Variants of an antibody Fv against the HicA toxin

The target is HicA, the toxin of a bacterial toxin-antitoxin system: MSARKHRHTLETIFAHPVSTNLDWKAVEHLVEYLGFEIEITKNNHAKIKAEDGSEVVVILPHHGSAIQSKDEVMKLRHFLEAQGIAPDSFEK

The starting Fv, numbered sequentially along each chain: VH: QVQLVQSGAEVKKPGASVKVSCKAFGYTFIDYLIHWVRQAPGQGLEWVGWIVPNTGRTNYAQKFQGRVTMTRDTSISTAYMELSRLRSDDTAVYYCARLNVNYFALDIWGQGTMVTVSS VL: DIQMTQSPSSVSASVGDRVTIACRASESTNFEVNWYQQRPGKAPQLLIYATTDLMSGVPSRFSGSGSGTDFTLTINSLQPEDFATYYCQQLHKGRLTFGGGTKLEIK

Backbone model:
């Protein structure tokens, strides 16, 4: 997946208002590109782990491929911010 | 203005350690990874590793594992790279640079710090 | 780890020439490459990101292209300020890999 597509995924994670249409496959590819590990649990949760042991658990959609919960998008956003992965404003 | 300002040149003997500083200006220090890249005289760029300033998390290139330590002091917006057990082939200019995820690239570089290791 | 191989290692050219610099990744990753320009005695500067996208202020005579394992930087109508060393770079799994560099010298 290209860096342009990864940038688009980040834009969606950090969008205002909070996106309710965040493609999980794109998120998975982005976090792998950035060097995070992913573990899918038996309850269809994704655990995204940094090397220092910090982690976030995102509840995956039961239907379709998109994360539609604002709470789940915000959990992912906060984790990435803590890891130094936050885009500048896209209007400069 | 956005910039990274590094500490001055160092001359060291083999077996010693060196600690290079990198101070950020004009942007929110904790929001961007800081990478360290070195360049031996007349040679290309070599990635050393990175630090997440907000958490202190690091990732080092394999060849530097066990010899490099990257730290930061968020109160003064400064990153540090320390290299121990210096050898003559560690003689290089050491750069800090920030990763900007809008580009997934190193968009701002420090001026570089020459480290000379001589017997 | 990804290895990035640049060719040629140096090129001698005149003002006004068209120059093409190649960069080859050891694996096809579908990831894009960045290009940096380093003038003598200066730190590198980001020139092109995402294979094709010019940084603000970079003249349109610079262009990037490629995909898979093969990438190129092209300079059309070379100018005196373009004599520098050029590095390609890839980010993969949070780690950076640089090409060996291509030194562009005035003929």
């Amino acid at each position: 997946m290209s860096a342009r597509k990864h940038r688009h995924t980040l834009e969606t994670i950090f969008a205002h208002p909070v996106s309710t249409n965040l493609d999980w496959k794109a998120v998975e590819h982005l976090v792998e590109y950035l060097g995070f590990e992913i573990e899918i649990t038996k309850n269809n949760h994704a655990k995204i782990k940094a090397e220092d042991g910090s982690e976030v658990v995102v509840i995956l959609p039961h239907h379709g491929s998109a994360i539609q919960s604002k709470d789940e998008v915000m959990k992912l956003r906060h984790f990435l911010e803590a890891q130094g992965i936050a885009p500048d404003s896209f209007e400069k | 203005q956005v910039q990274l300002v590094q500490s001055g040149a160092e001359v060291k003997k083999p077996g010693a350690s060196v600690k290079v500083s990198c101070k950020a200006f004009g942007y929110t220090f904790i929001d961007y990874l800081i990478h360290w890249v070195r360049q031996a005289p007349g040679q290309g760029l070599e990635w050393v590793g990175w630090i997440v300033p907000n958490t202190g998390r690091t990732n080092y290139a394999q060849k530097f594992q066990g010899r490099v330590t990257m730290t930061r002091d968020t109160s003064i917006s400064t990153a540090y790279m320390e290299l121990s057990r210096l050898r003559s082939d560690d003689t290089a200019v050491y750069y800090c640079a920030r990763l900007n995820v809008n580009y997934f690239a190193l968009d701002i570089w420090g001026q570089g710090t020459m480290v000379t290791v001589s017997s | 780890d990804i290895q990035m191989t640049q060719s040629p290692s140096s090129v001698s050219a005149s003002v006004g020439d068209r120059v093409t610099i190649a960069c080859r990744a050891s694996e096809s990753t579908n990831f894009e490459v960045n290009w940096y320009q380093q003038r003598p005695g200066k730190a590198p500067q980001l020139l092109i990101y995402a294979t094709t996208d010019l940084m603000s202020g970079v003249p349109s005579r610079f262009s990037g292209s490629g995909s898979g394992t093969d990438f190129t930087l092209t300079i059309n109508s070379l100018q005196p300020e373009d004599f520098a060393t050029y590095y390609c770079q890839q980010l993969h799994k949070g780690r950076l890999t640089f090409g060996g560099g291509t030194k562009l010298e005035i003929k």

All structures and binding outcomes described here are computed predictions, not measurements.

1. The starting Fv is the first template. VH F104M replaces a CDR-H3 phenylalanine that nestles among the helical target residues A3, H6, R7, L10, Y33 and L34. The variant is expected to be a much weaker binder. It cannot be placed reliably on the target, perhaps because flexible methionine fills this pocket less well than a flat, rigid ring.

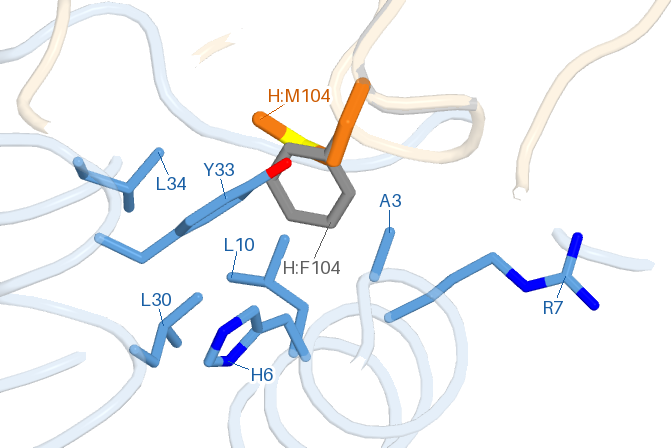
VH F104M overlaid on the template pose near target H6, L10 and Y33, with the old side chain gray, the new one orange and target residues blue. Here and below, any dashes link polar atoms that lie close in one sampled model; some don't hold up in repeat predictions, and the text doesn't count them.

2. VH Y32R + VH L33E alters CDR-H1, where the tyrosine grazes target G84 and D88 and the leucine rests on G84. The calculation disfavors the pair and yields no dependable binding geometry. Burying glutamate where leucine sat may be costly, although the edits are not separated.

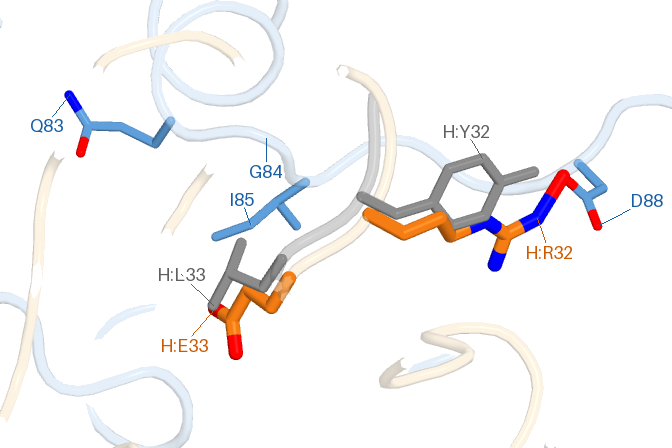
VH Y32R + VH L33E beside target Q83, G84, I85 and D88.

3. VL L91I exchanges a CDR-L3 leucine lying against target Y33 for its isomer. This is predicted to be severely damaging. The new contacts are uncertain, but branching closer to the backbone may spoil a close fit against the tyrosine ring.

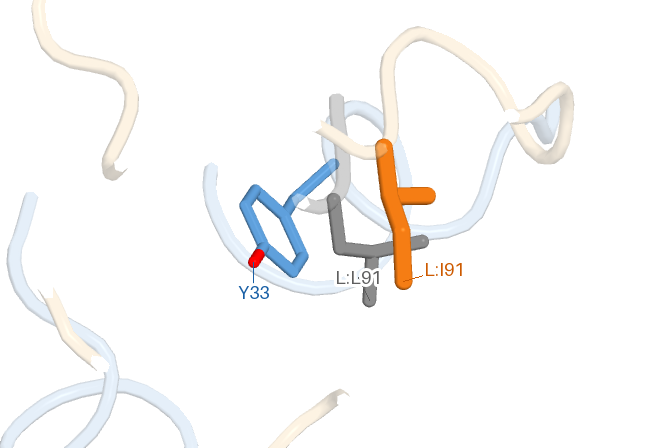
VL L91I next to target Y33.

4. VH Y32D puts an acid in place of the tyrosine that lightly touches target G84 and D88. The variant is far inferior by the score, and its placement is unresolved. Loss of the ring and repulsion from target D88 are both plausible causes.

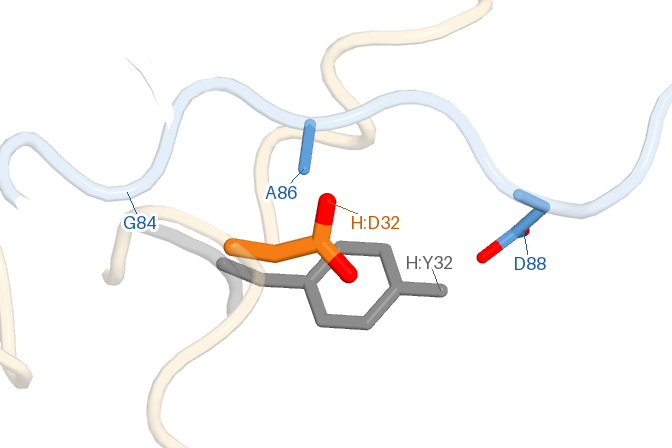
VH Y32D on the template pose, with target G84, A86 and D88.

5. VH R98H + VH V101D changes two CDR-H3 residues: the arginine has no consistent target contact, while the valine meets target L10 and A86. The combination is predicted to weaken binding, and no trustworthy complex emerges. Aspartate probably suits that nonpolar patch poorly, though the histidine could also disturb the loop.

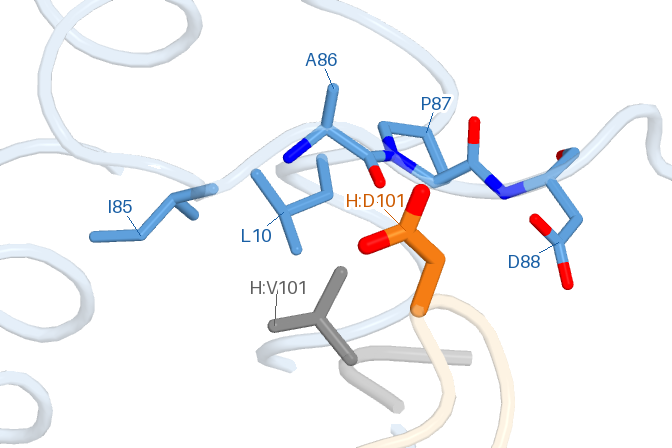
VH V101D superimposed on the template pose near target L10, I85 and A86.

6. VL T29S + VL L91Y edits a CDR-L1 threonine that skims target M1 and the leucine beside target Y33. The calculation strongly disfavors this variant and leaves its orientation unclear. Tyrosine may be too bulky for a site that fits leucine, but the serine could contribute.

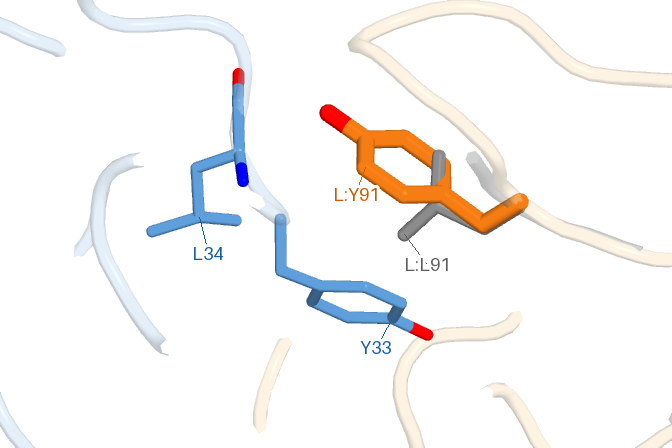
VL L91Y on the template pose, beside target Y33 and L34.

7. In VH R57L + VL G94E, the outgoing CDR-H2 arginine contacts target A50 and D52 and hydrogen-bonds to Q83, while the CDR-L3 glycine shares a backbone hydrogen bond with target Y33. A much weaker binder is expected, with no reliable geometry. The lost arginine contacts could matter, or glutamate could distort a backbone conformation that glycine permits.

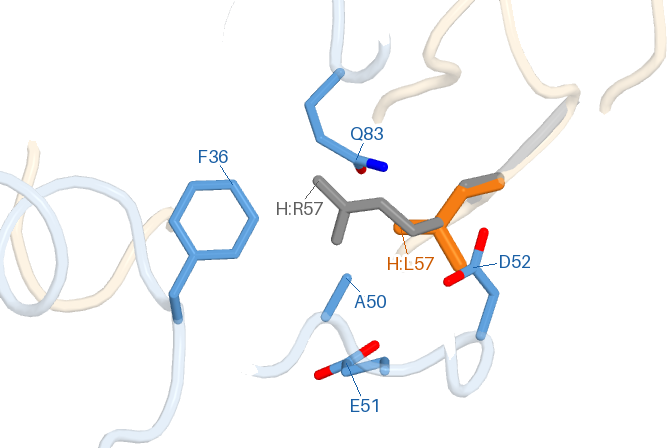
VH R57L overlaid on the template pose near target A50, D52 and Q83.

8. VH N102H + VL F31R replaces a CDR-H3 asparagine that touches target P87 and hydrogen-bonds to R7 and the D88 backbone, along with a CDR-L1 phenylalanine lying on target M1 and Y33. The edits are predicted to be highly damaging. With the complex poorly defined, either disrupted hydrogen bonding or lost aromatic packing could be responsible.

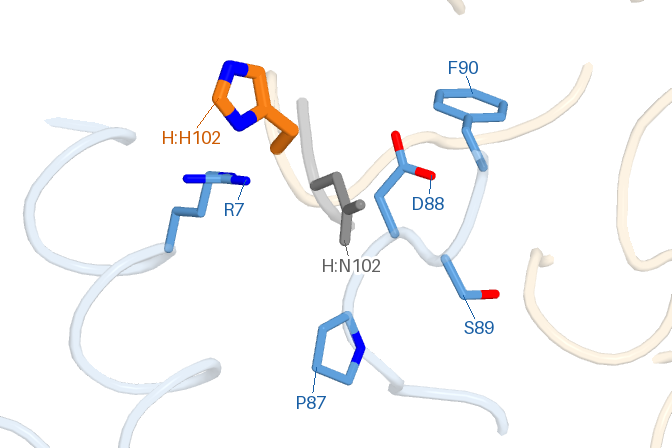
VH N102H among target R7, P87 and D88.

9. VH F104L substitutes an aliphatic side chain for the ring enclosed by target H6, L10, Y33 and their neighbors. By the score, it is far inferior to the template. No convincing arrangement is found, which suggests that hydrophobicity without phenylalanine's size and flatness is insufficient.

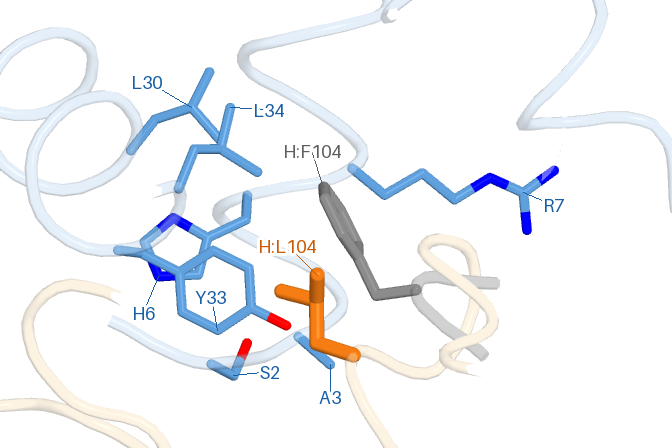
VH F104L with target H6, R7, Y33 and L34.

10. VH F104W enlarges the ring that sits between target A3, H6, R7 and L10 and target Y33 and L34. The edit is predicted to weaken binding sharply. The contacts cannot be assigned with confidence, but the indole may be too large for the pocket.

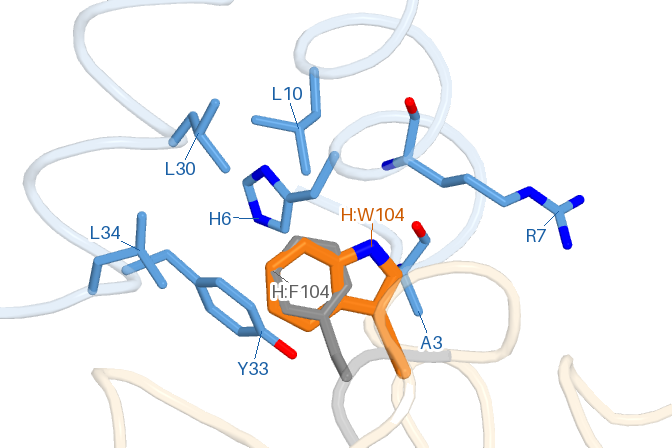
VH F104W amid target H6, L10, Y33 and L34.

11. VL E32D shortens a CDR-L1 glutamate that touches target S2 and hydrogen-bonds to the backbone of A3 and R4. The variant is favored by the calculation and becomes the template. Aspartate lies against target S2 and A3 and keeps the A3 bond. VL N30 gains a backbone hydrogen bond with target M1 and VL T52 bonds to target R4, while VH N102 leaves target P87. The shorter acid may draw VL closer to the target's N-terminus.

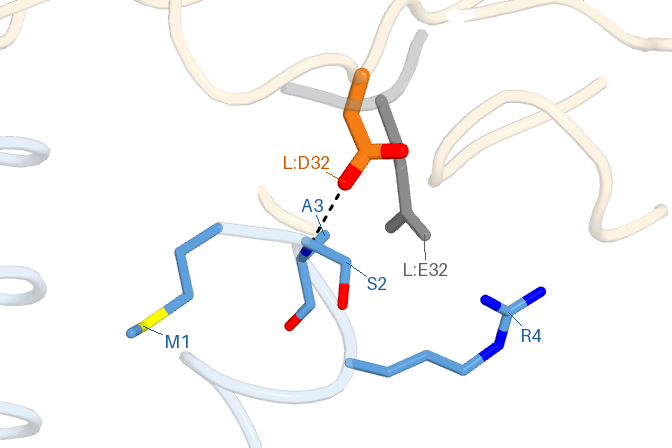
VL E32D beside target M1, S2, A3 and R4.

12. VH L33I moves the branch point of the CDR-H1 side chain resting on target G84. It is predicted to be advantageous and is carried forward. Isoleucine only brushes target Q83, G84 and I85. Elsewhere, VH N59 hydrogen-bonds to target E51 and VL N30 settles against target M1, while VH Y32 loses packing against target D88. The benefit may come from a small reseating of the Fv.

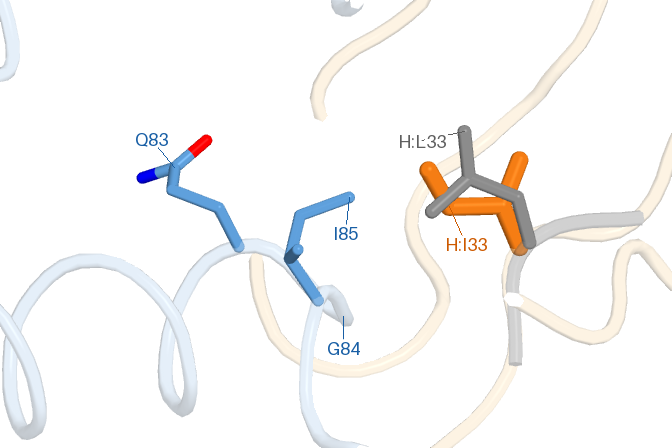
VH L33I near target Q83, G84 and I85.

13. VH F104R introduces a charge where phenylalanine contacts target A3, H6, R7, L10, L30, Y33 and L34. The variant is expected to bind far more weakly than the template and has no well-defined placement. Burying a guanidinium group among leucines is probably unfavorable.

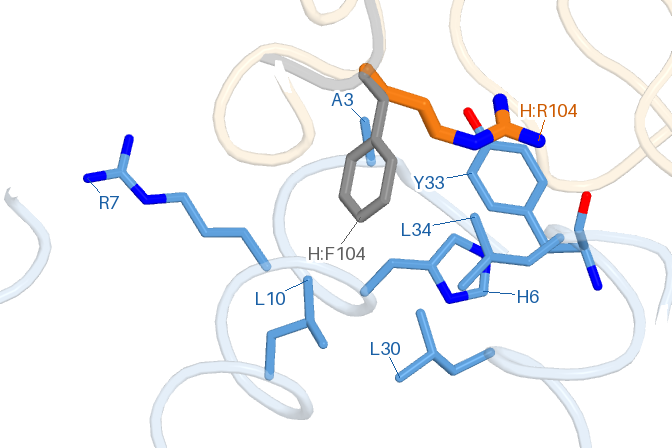
VH F104R on the template pose, among target L10, L30, Y33 and L34.

14. VH V101Y enlarges the valine that meets target L10, I85 and A86. The calculation heavily disfavors it. Tyrosine keeps these contacts and adds a hydrogen bond to the target G84 backbone, but VH R57, N59 and N102 lose their bonds to target Q83, E51 and D88, respectively. The extra bulk appears to displace VH, so a local gain comes at a wider cost.

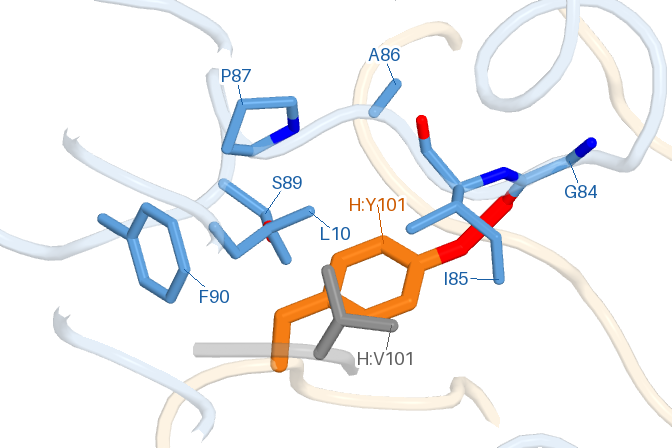
VH V101Y with target L10, G84, I85 and A86.

15. VH D31K reverses the charge of a CDR-H1 residue in glancing contact with target G84. The edit is predicted to strengthen binding greatly and joins the template. Lysine makes the same marginal contact, so direct interactions do not explain the result. Longer-range attraction to the acidic target residues D88 and E91 is one possibility.

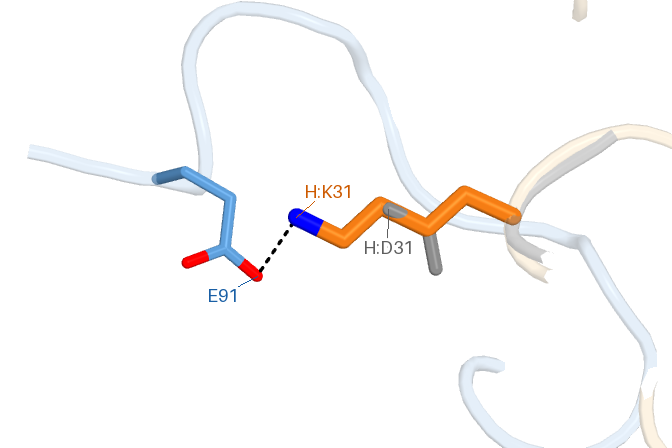
VH D31K and target E91.

16. VH V52T swaps a methyl for a hydroxyl on the CDR-H2 valine lying against target Q83. The result is markedly inferior by the score. Threonine still meets Q83 and VH T55 gains contact with target A82, but VH N54 loses its bond to the A82 backbone, and VH V101 and N102 lose packing against target I85 and P87. A polar group here may unsettle the fit along this stretch of the target.

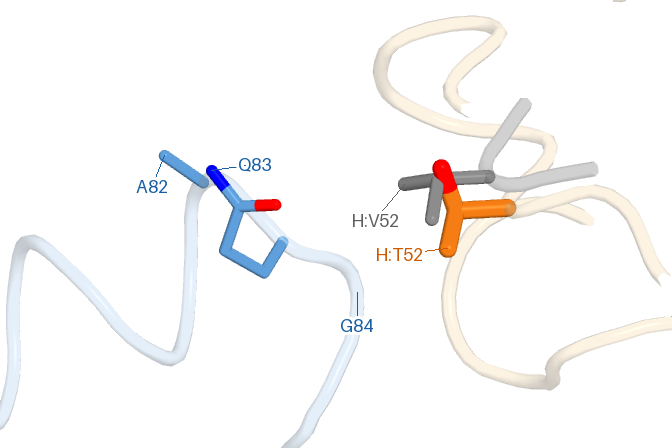
VH V52T beside target A82, Q83 and G84.

17. VH R57G + VH L99F removes the arginine that contacts target F36, A50 and D52 and bonds to Q83, and enlarges a CDR-H3 leucine with no stable target contact. The variant is expected to be a stronger binder and becomes the template. Glycine scarcely reaches target D52, whereas phenylalanine meets target L34. VH T55 now hydrogen-bonds to target D52, and VH W50 and N59 lie against target E51, although N59 loses its hydrogen bond there. Added nonpolar contact, a closer approach of CDR-H2 or both may explain the gain.

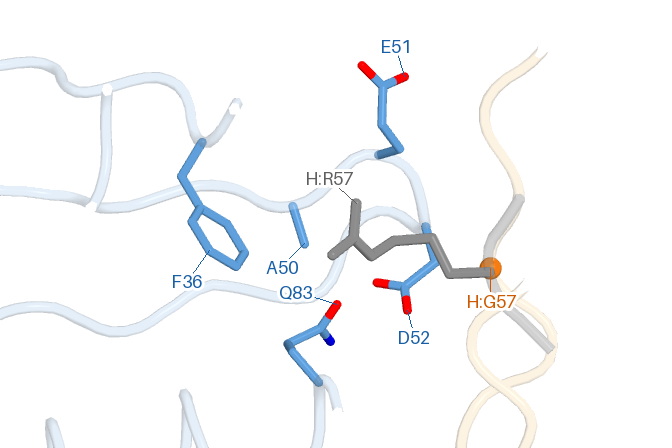
VH R57G with target F36, A50, E51, D52 and Q83.

18. VH N102D converts the amide that hydrogen-bonds to the target D88 backbone into an acid. The edit is predicted to be tolerated, with essentially no change, and the template keeps asparagine. Aspartate retains the bond, contacts target R7 and D88 and forms a salt bridge with R7, while VH Y32 gains a hydrogen bond to target E91. Repulsion from the nearby D88 carboxylate probably offsets these gains.

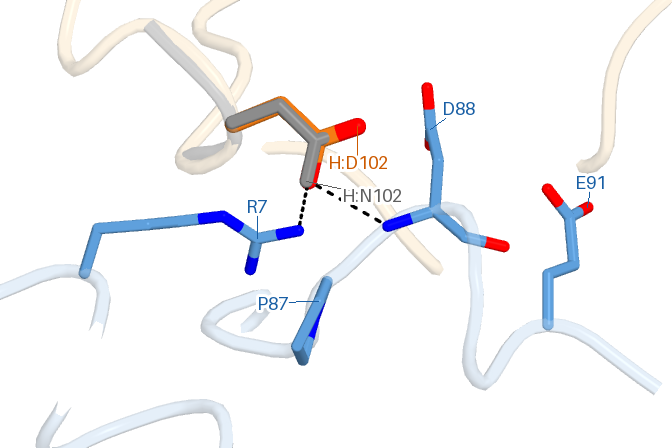
VH N102D near target R7, P87, D88 and E91.

The best design carries VH D31K + VH L33I + VH R57G + VH L99F + VL E32D. It is expected to be a much stronger binder than the starting Fv, and its interface is modelled with confidence. Its sequence is: VH: QVQLVQSGAEVKKPGASVKVSCKAFGYTFIKYIIHWVRQAPGQGLEWVGWIVPNTGGTNYAQKFQGRVTMTRDTSISTAYMELSRLRSDDTAVYYCARFNVNYFALDIWGQGTMVTVSS VL: DIQMTQSPSSVSASVGDRVTIACRASESTNFDVNWYQQRPGKAPQLLIYATTDLMSGVPSRFSGSGSGTDFTLTINSLQPEDFATYYCQQLHKGRLTFGGGTKLEIK

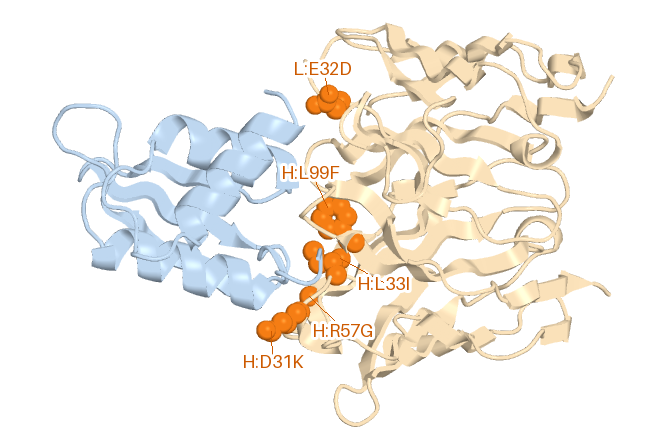
The final complex, with HicA pale blue, the Fv pale orange and side chains that differ from the start as orange spheres.

The predictions favor a closely fitted nonpolar core against the HicA helices. Its center is VH F104, in the pocket lined by target H6, L10, L30, Y33 and L34, where methionine, leucine, tryptophan and arginine all fare much worse. Compact VH V101 covers target L10, I85 and A86, and VH F99, tested only together with VH G57, reaches target L34. Target Y33 is held by VL F31, VL L91 and the backbone of VL K93 and G94, and even isoleucine is a poor substitute for VL L91.

Around this core, the calculation prefers a short acid, VL D32, at the target A3 backbone, with VL T52 and D53 engaging target R4. Along target residues 82 to 88, it favors a positive VH K31, an aromatic VH Y32 and nonpolar, branched VH I33 and V52. VH N54 and N102 supply hydrogen bonds to the target backbone, and aspartate serves about equally well in place of N102. With glycine at VH 57, VH W50, T55 and N59 meet the acidic target pair E51 and D52.

The predictions argue against charge in the nonpolar core, extra bulk at VH 101 or 104, acids at VH 31 or 32, and threonine at VH 52. They also favor overall fit above any single added bond, which can be cancelled by a nearby like charge or outweighed by contacts lost elsewhere.